Reading a nanobody interface on a DUF2226 protein

The surface this nanobody covers is mostly helical, with a connecting loop, and it mixes acidic, basic and uncharged side chains. It belongs to a DUF2226 domain-containing protein from Syntrophoarchaeum, of which the sequence here may be one domain. A structure prediction model produced every structure and binding outcome below, and none was measured.

Target: MEIDAYRMAGGKLLLTIGRLNIELEEEYANELRKQLEMTEWLEGLLELDEERLDDFREDMLVLITTESEIEMAPREKGLATQFMKGEYTKATLKNILELGMRADIDATRRIVSKYLS

Starting nanobody: QVKLEESGGGLVQAGGSLRLSCAASGRTDGIIFMGWFRQTPGKERELVAAIFSSSGRTHYADSVKGRFTISRDNAKSTVYLQMNSLKPEDTAVYYCAALVLEDFELYWGPGTQVTVSS

The predicted pose of the binder on its target:
């Protein structure tokens, strides 16, 4: 089974999965791009040693608490608390990336690029 | 649950120095970092400096790097902002802030005025 993706006019995205053709409107195409970028970031972050992750934690905490007051659901707060305690799992890292992008996606990208090369 | 009180603000001539202090009281055992923000009329608060309780790592706004130094006492309940080479554009209300683990919220002091005259 082959999967291909094509940019289309108006910011749309065409996905072909075998014989299946899926056309995404701009809003959904942008969300898919964001999710794919986050997935690549997550894979890279999970490979960092604890010292680098501790530095990343401090940068992200400054971002999510000082750039804006974002509302967190109870689950998001729980995962953020685990992250602050140094629990670096797929769930805690994904949660902090999502909170960072909600606060400021460009700042989140800049922070992540400091630690991934 | 955390109470923050600033001191040390005032009027100073350009090129001068001031040292701000912020004492934390109440439930201080969950503080993740403490720091200083400043605000001028018509603008949003901006981070000036922060220090993490556990690591001691510091963060500074670009506009104050090399001139301001954040530090803490051994009890880690009081933080200081040493402001050197002050400029008129440093004039603002300076707020102490603490990020607390329990509720993941910033707590604020009442603010202290710093005025730098030329």

Residues are numbered sequentially along each chain, not by an antibody scheme. Each candidate makes one replacement in the binder and is compared with the incumbent, the best design so far.

Binder F52, in CDR2, rests against target E58, L61 and V62. What happens with F52K?

Result: The candidate ranks far worse, and the model cannot place the binder reliably. Lysine might seem a partner for target E58, but it probably covers the nonpolar L61 and V62 poorly.

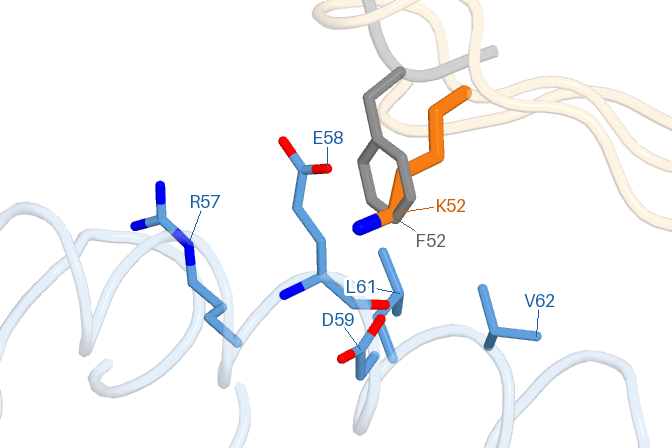
F52K near target E58, L61 and V62, with the old side chain gray, the new one orange and target residues blue. Here and below, any dashes link polar atoms that lie close in one sampled model; the text follows the consensus of the predictions, so the two can differ.

In CDR3, binder L101 lies against target M84. How does L101T fare?

Result: It is predicted to stabilize the complex and becomes the incumbent. Threonine only grazes target T81 and M84, so the contacts do not explain the gain.

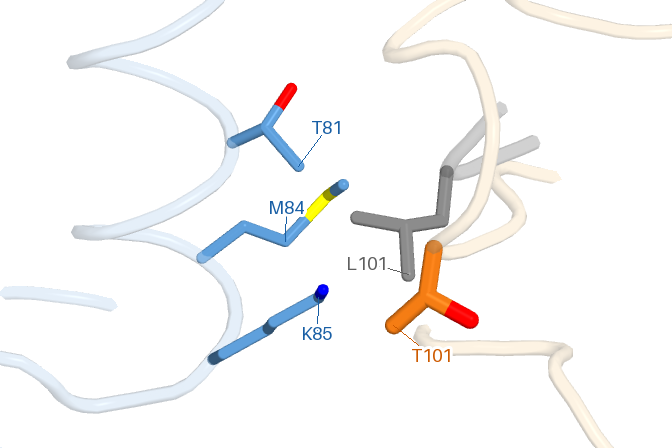
L101T beside target T81, M84 and K85.

Binder F33, in CDR1, brushes target L61 and T65. What does adding a hydroxyl through F33Y do?

Result: This candidate ranks better and is carried forward along with L101T. Tyrosine forms a hydrogen bond to target T65, which likely turns a marginal contact into a specific one while keeping the ring.

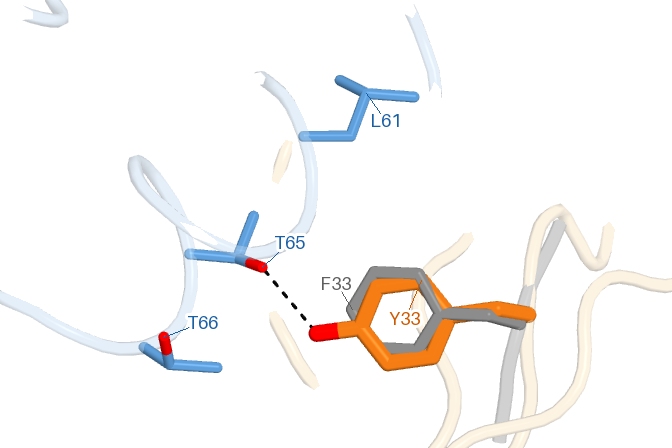
F33Y with target L61, T65 and T66.

The ring of binder F104, in CDR3, spans target L61, I64, T65, M72, A80 and M84. Where does F104M rank?

Result: It is about level with the incumbent, which stays. Methionine keeps only target M72, A80 and M84, suggesting that these are the part of the patch that matters to this position.

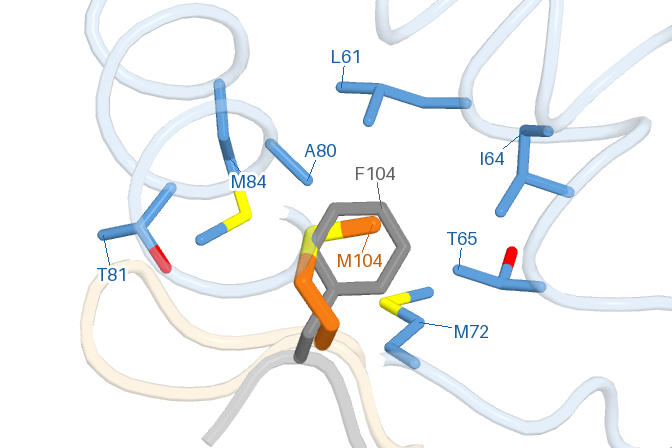
F104M among target L61, I64, T65, M72, A80 and M84.

Back in CDR2, binder F52 still meets target E58, L61 and V62. What follows from F52Y?

Result: The replacement is predicted to destabilize the complex. Tyrosine hydrogen-bonds to the backbone of target E58 and keeps contact with E58 and V62, but loses L61. The new bond apparently does not repay the lost nonpolar contact.

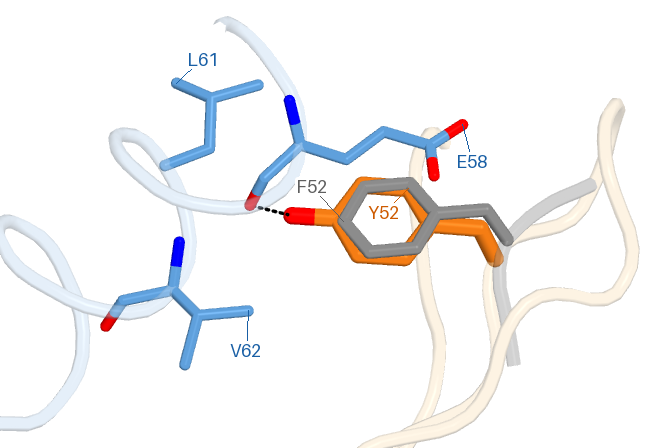
F52Y next to target E58, L61 and V62.

Binder T101 makes only glancing contact with target T81 and M84. What does the reversal T101L bring?

Result: The ranking is essentially unchanged, and threonine stays. Leucine settles against target M84 and K85 without benefit. Since undoing the earlier replacement costs nothing clear in this background, threonine's advantage is uncertain.

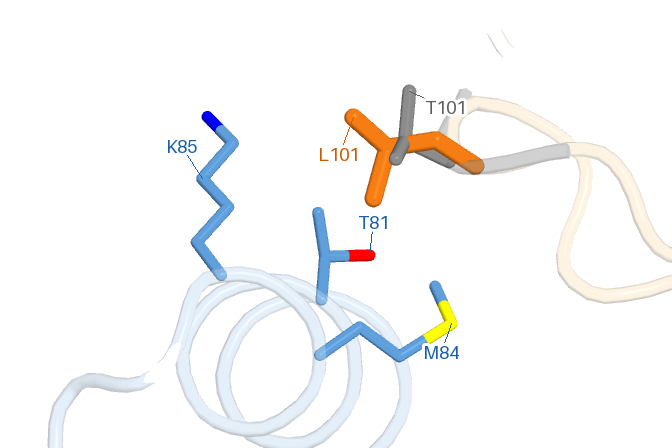
T101L alongside target T81, M84 and K85.

Binder L99, in CDR3, sits against target T65 and M84. What happens when L99G removes its side chain?

Result: A large destabilization of the complex is predicted. Glycine makes no lasting target contact. Elsewhere, binder L47 loses target T66 and binder H59 loses target V62, although binder L106 picks up T66. The leucine probably both fills space and helps seat the surrounding interface.

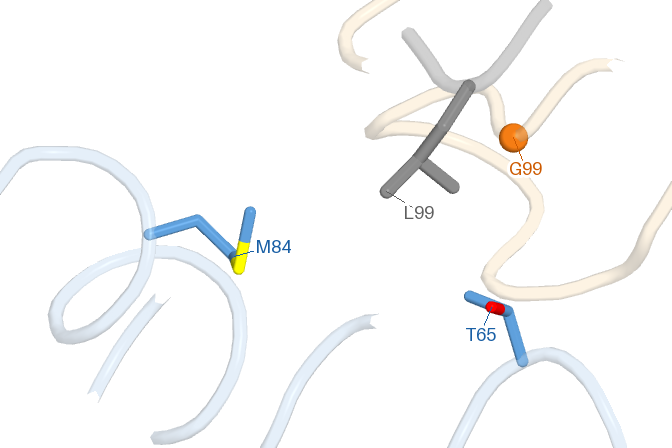
L99G near target T65 and M84.

The same binder L99, touching target T65 and M84, can also be enlarged. How does L99Y compare?

Result: It ranks worse. Tyrosine reaches target L61 and T65 but gives up M84. Binder Y33 gains target L61 as binder F104 loses it, and binder L47 leaves target T66. Together with the glycine result, this suggests a space suited to a medium-sized aliphatic side chain.

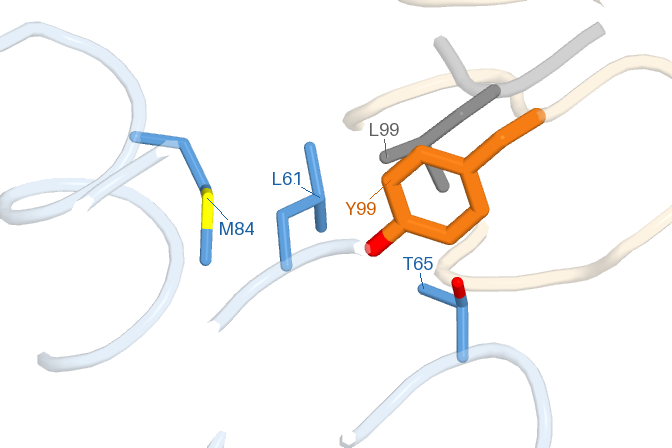
L99Y with target L61, T65 and M84.

Binder L106, late in CDR3, just skims target T65. What is the effect of L106I?

Result: No real change in stability is predicted, so leucine remains. Isoleucine sits more closely on target T65, and binder E105 gains a salt bridge to target K77, yet these additions do not move the ranking.

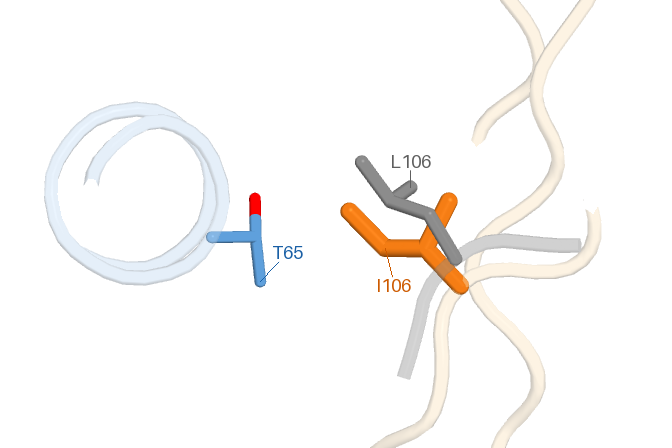
L106I beside target T65.

In CDR2, binder R57 lies along target D55 and E58, with a hydrogen bond to the D55 backbone and a salt bridge to E58. What comes of R57I?

Result: The design ranks far worse and has no dependable binding arrangement. Isoleucine offers neither charge nor side-chain hydrogen bonds, which this acidic stretch probably needs from its partner.

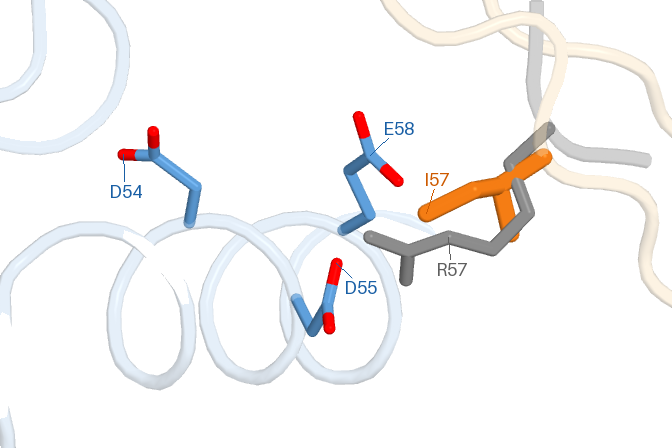
R57I near target D54, D55 and E58.

Binder F52 continues to cover target E58, L61 and V62. How does a small, neutral, polar side chain do in F52N?

Result: F52N is predicted to destabilize the complex severely, leaving the binder's placement uncertain. Lysine, tyrosine and asparagine all add polarity and all fall short of phenylalanine, which points to a need for nonpolar cover here.

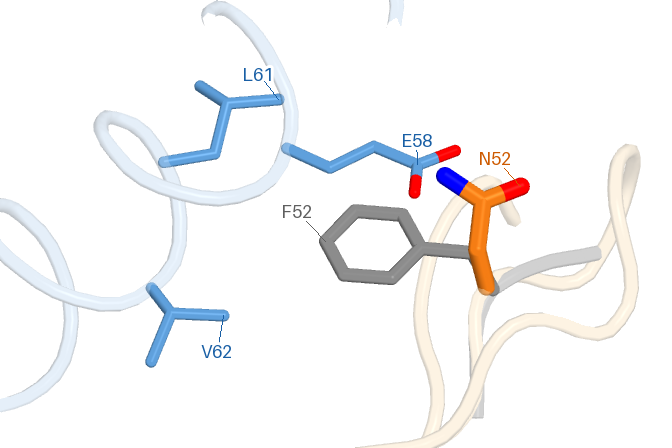
F52N, laid onto the earlier design's pose, with target E58, L61 and V62.

Binder F104 contacts target L61, I64, T65, M72, A80 and M84. What does introducing a charge with F104K do?

Result: The candidate ranks worse. Lysine retains only a faint touch on target M84, while binder T101 gains contact with target K85. A charged tip is likely a poor match for this largely nonpolar patch.

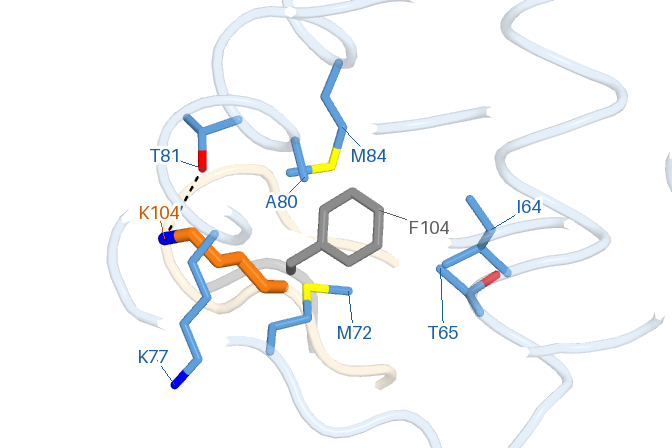
F104K among target I64, T65, M72, K77, A80 and M84.

Binder S54, in CDR2, has no consistent contact with the target. What does S54T change?

Result: The candidate and the incumbent rank about equally, and serine is kept. Threonine makes no consistent contact either, so its extra methyl group presumably has nothing to engage.

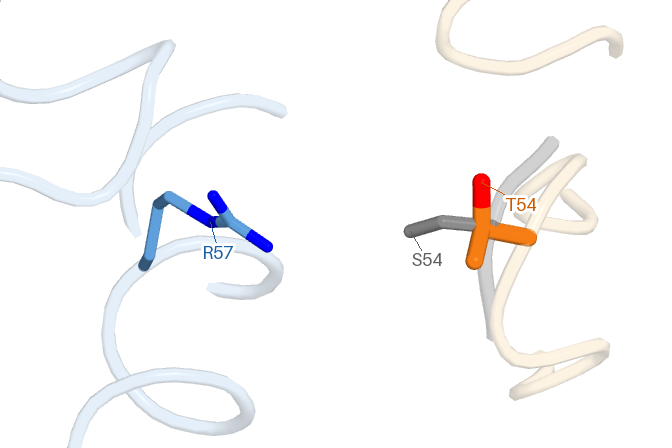
S54T near the target's R57.

Binder F104 is still in place against target L61, I64, T65, M72, A80 and M84. Where does F104L land?

Result: Predicted stability stays much the same, and the incumbent holds. Leucine meets target M72, K77, A80 and M84. As with methionine, a nonpolar side chain seems able to stand in for the ring.

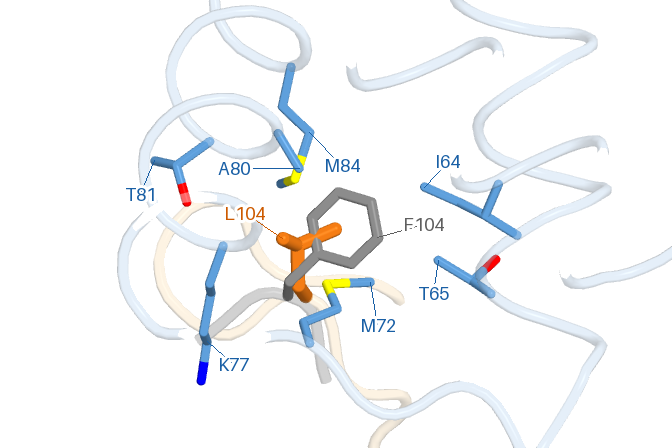
F104L with target M72, K77, A80 and M84.

What about F104V, which puts a short, branched side chain where the binder's ring touches target L61, I64, T65, M72, A80 and M84?

Result: F104V is predicted to stabilize the complex and joins L101T and F33Y in the incumbent. Valine keeps target M72, A80 and M84, and binder E105 forms a salt bridge with target K77. That bridge also appeared with L106I without a gain, so it is unlikely to be the whole explanation. A compact nonpolar group may let the loop sit more comfortably.

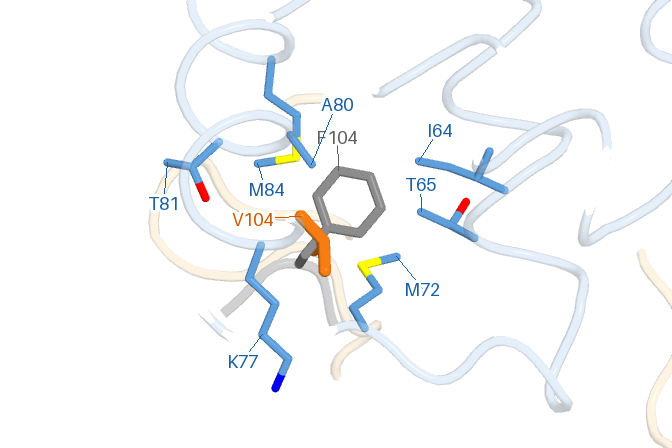
F104V with target M72, K77, A80 and M84.

Binder I32, in CDR1, leans on target M84. How does I32G turn out?

Result: It ranks much worse. Glycine has no stable target contact, binder R57 loses its salt bridge to target D55, and binder L99 loses target L61. New contacts from binder T101 to target M84 and from binder V104 to target T81 do not compensate. Isoleucine may brace the loop as well as cover the methionine.

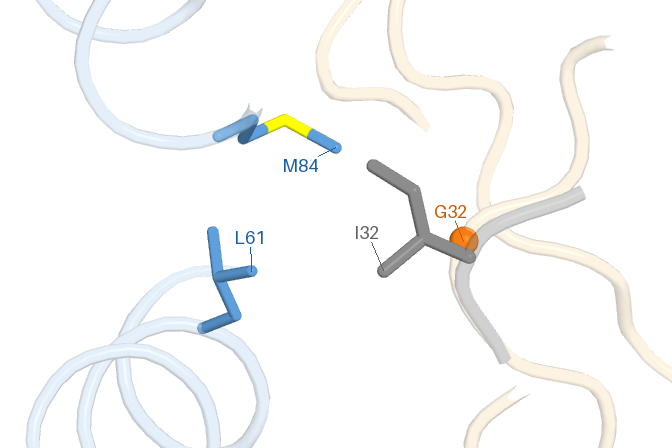
I32G near target L61 and M84.

Binder D29, also in CDR1, makes no persistent target contact. What does D29F do?

Result: The ranking hardly moves, and aspartate stays. Phenylalanine finds no persistent contact either, probably because this position is too far from the target.

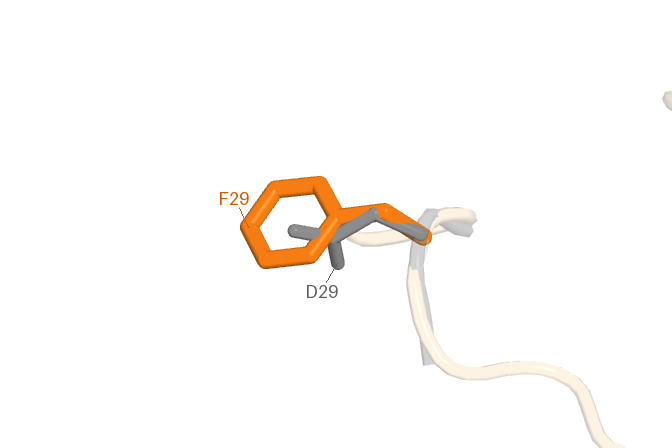
D29F, with no target residue close enough to be drawn.

The best design overall is F33Y+L101T+F104V. It ranks far better than the starting nanobody, although its predicted interface is only moderately confident.

Final nanobody: QVKLEESGGGLVQAGGSLRLSCAASGRTDGIIYMGWFRQTPGKERELVAAIFSSSGRTHYADSVKGRFTISRDNAKSTVYLQMNSLKPEDTAVYYCAALVTEDVELYWGPGTQVTVSS

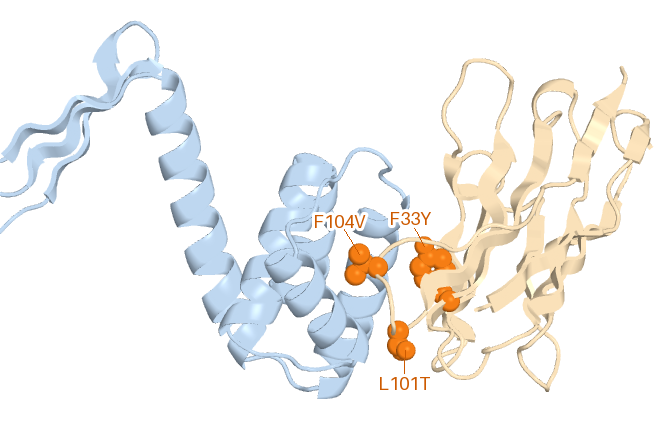
The final complex, with the target pale blue, the binder pale orange and the side chains that differ from the start as orange spheres.

The predictions favor a binder that meets the target's acidic stretch with arginine and covers the neighboring nonpolar surface with well-sized hydrophobic groups. Binder R57 pairs with target D55, E58 and D59, and F52 covers target L61 and V62. Binder I32 and L99 supply aliphatic bulk against target M84, with L99 also reaching L61 and T65. Tyrosine is favored at binder position 33 for its hydrogen bond to target T65. At position 104, valine does best against target M72, A80 and M84, while larger nonpolar residues are tolerated.

The predictions disfavor polar replacements at binder position 52, isoleucine at 57, glycine at 32 or 99, tyrosine at 99 and lysine at 104. Positions 29, 54 and 106 appear indifferent to the replacements tried, and the preference for threonine at 101 is uncertain. Like charges remain close between binder E44 and target E67 and E69, and between binder R57 and target K114, but no candidate isolates their effect. Above all, the predictions favor keeping the CDR2 arginine and phenylalanine and the aliphatic contacts around target M84.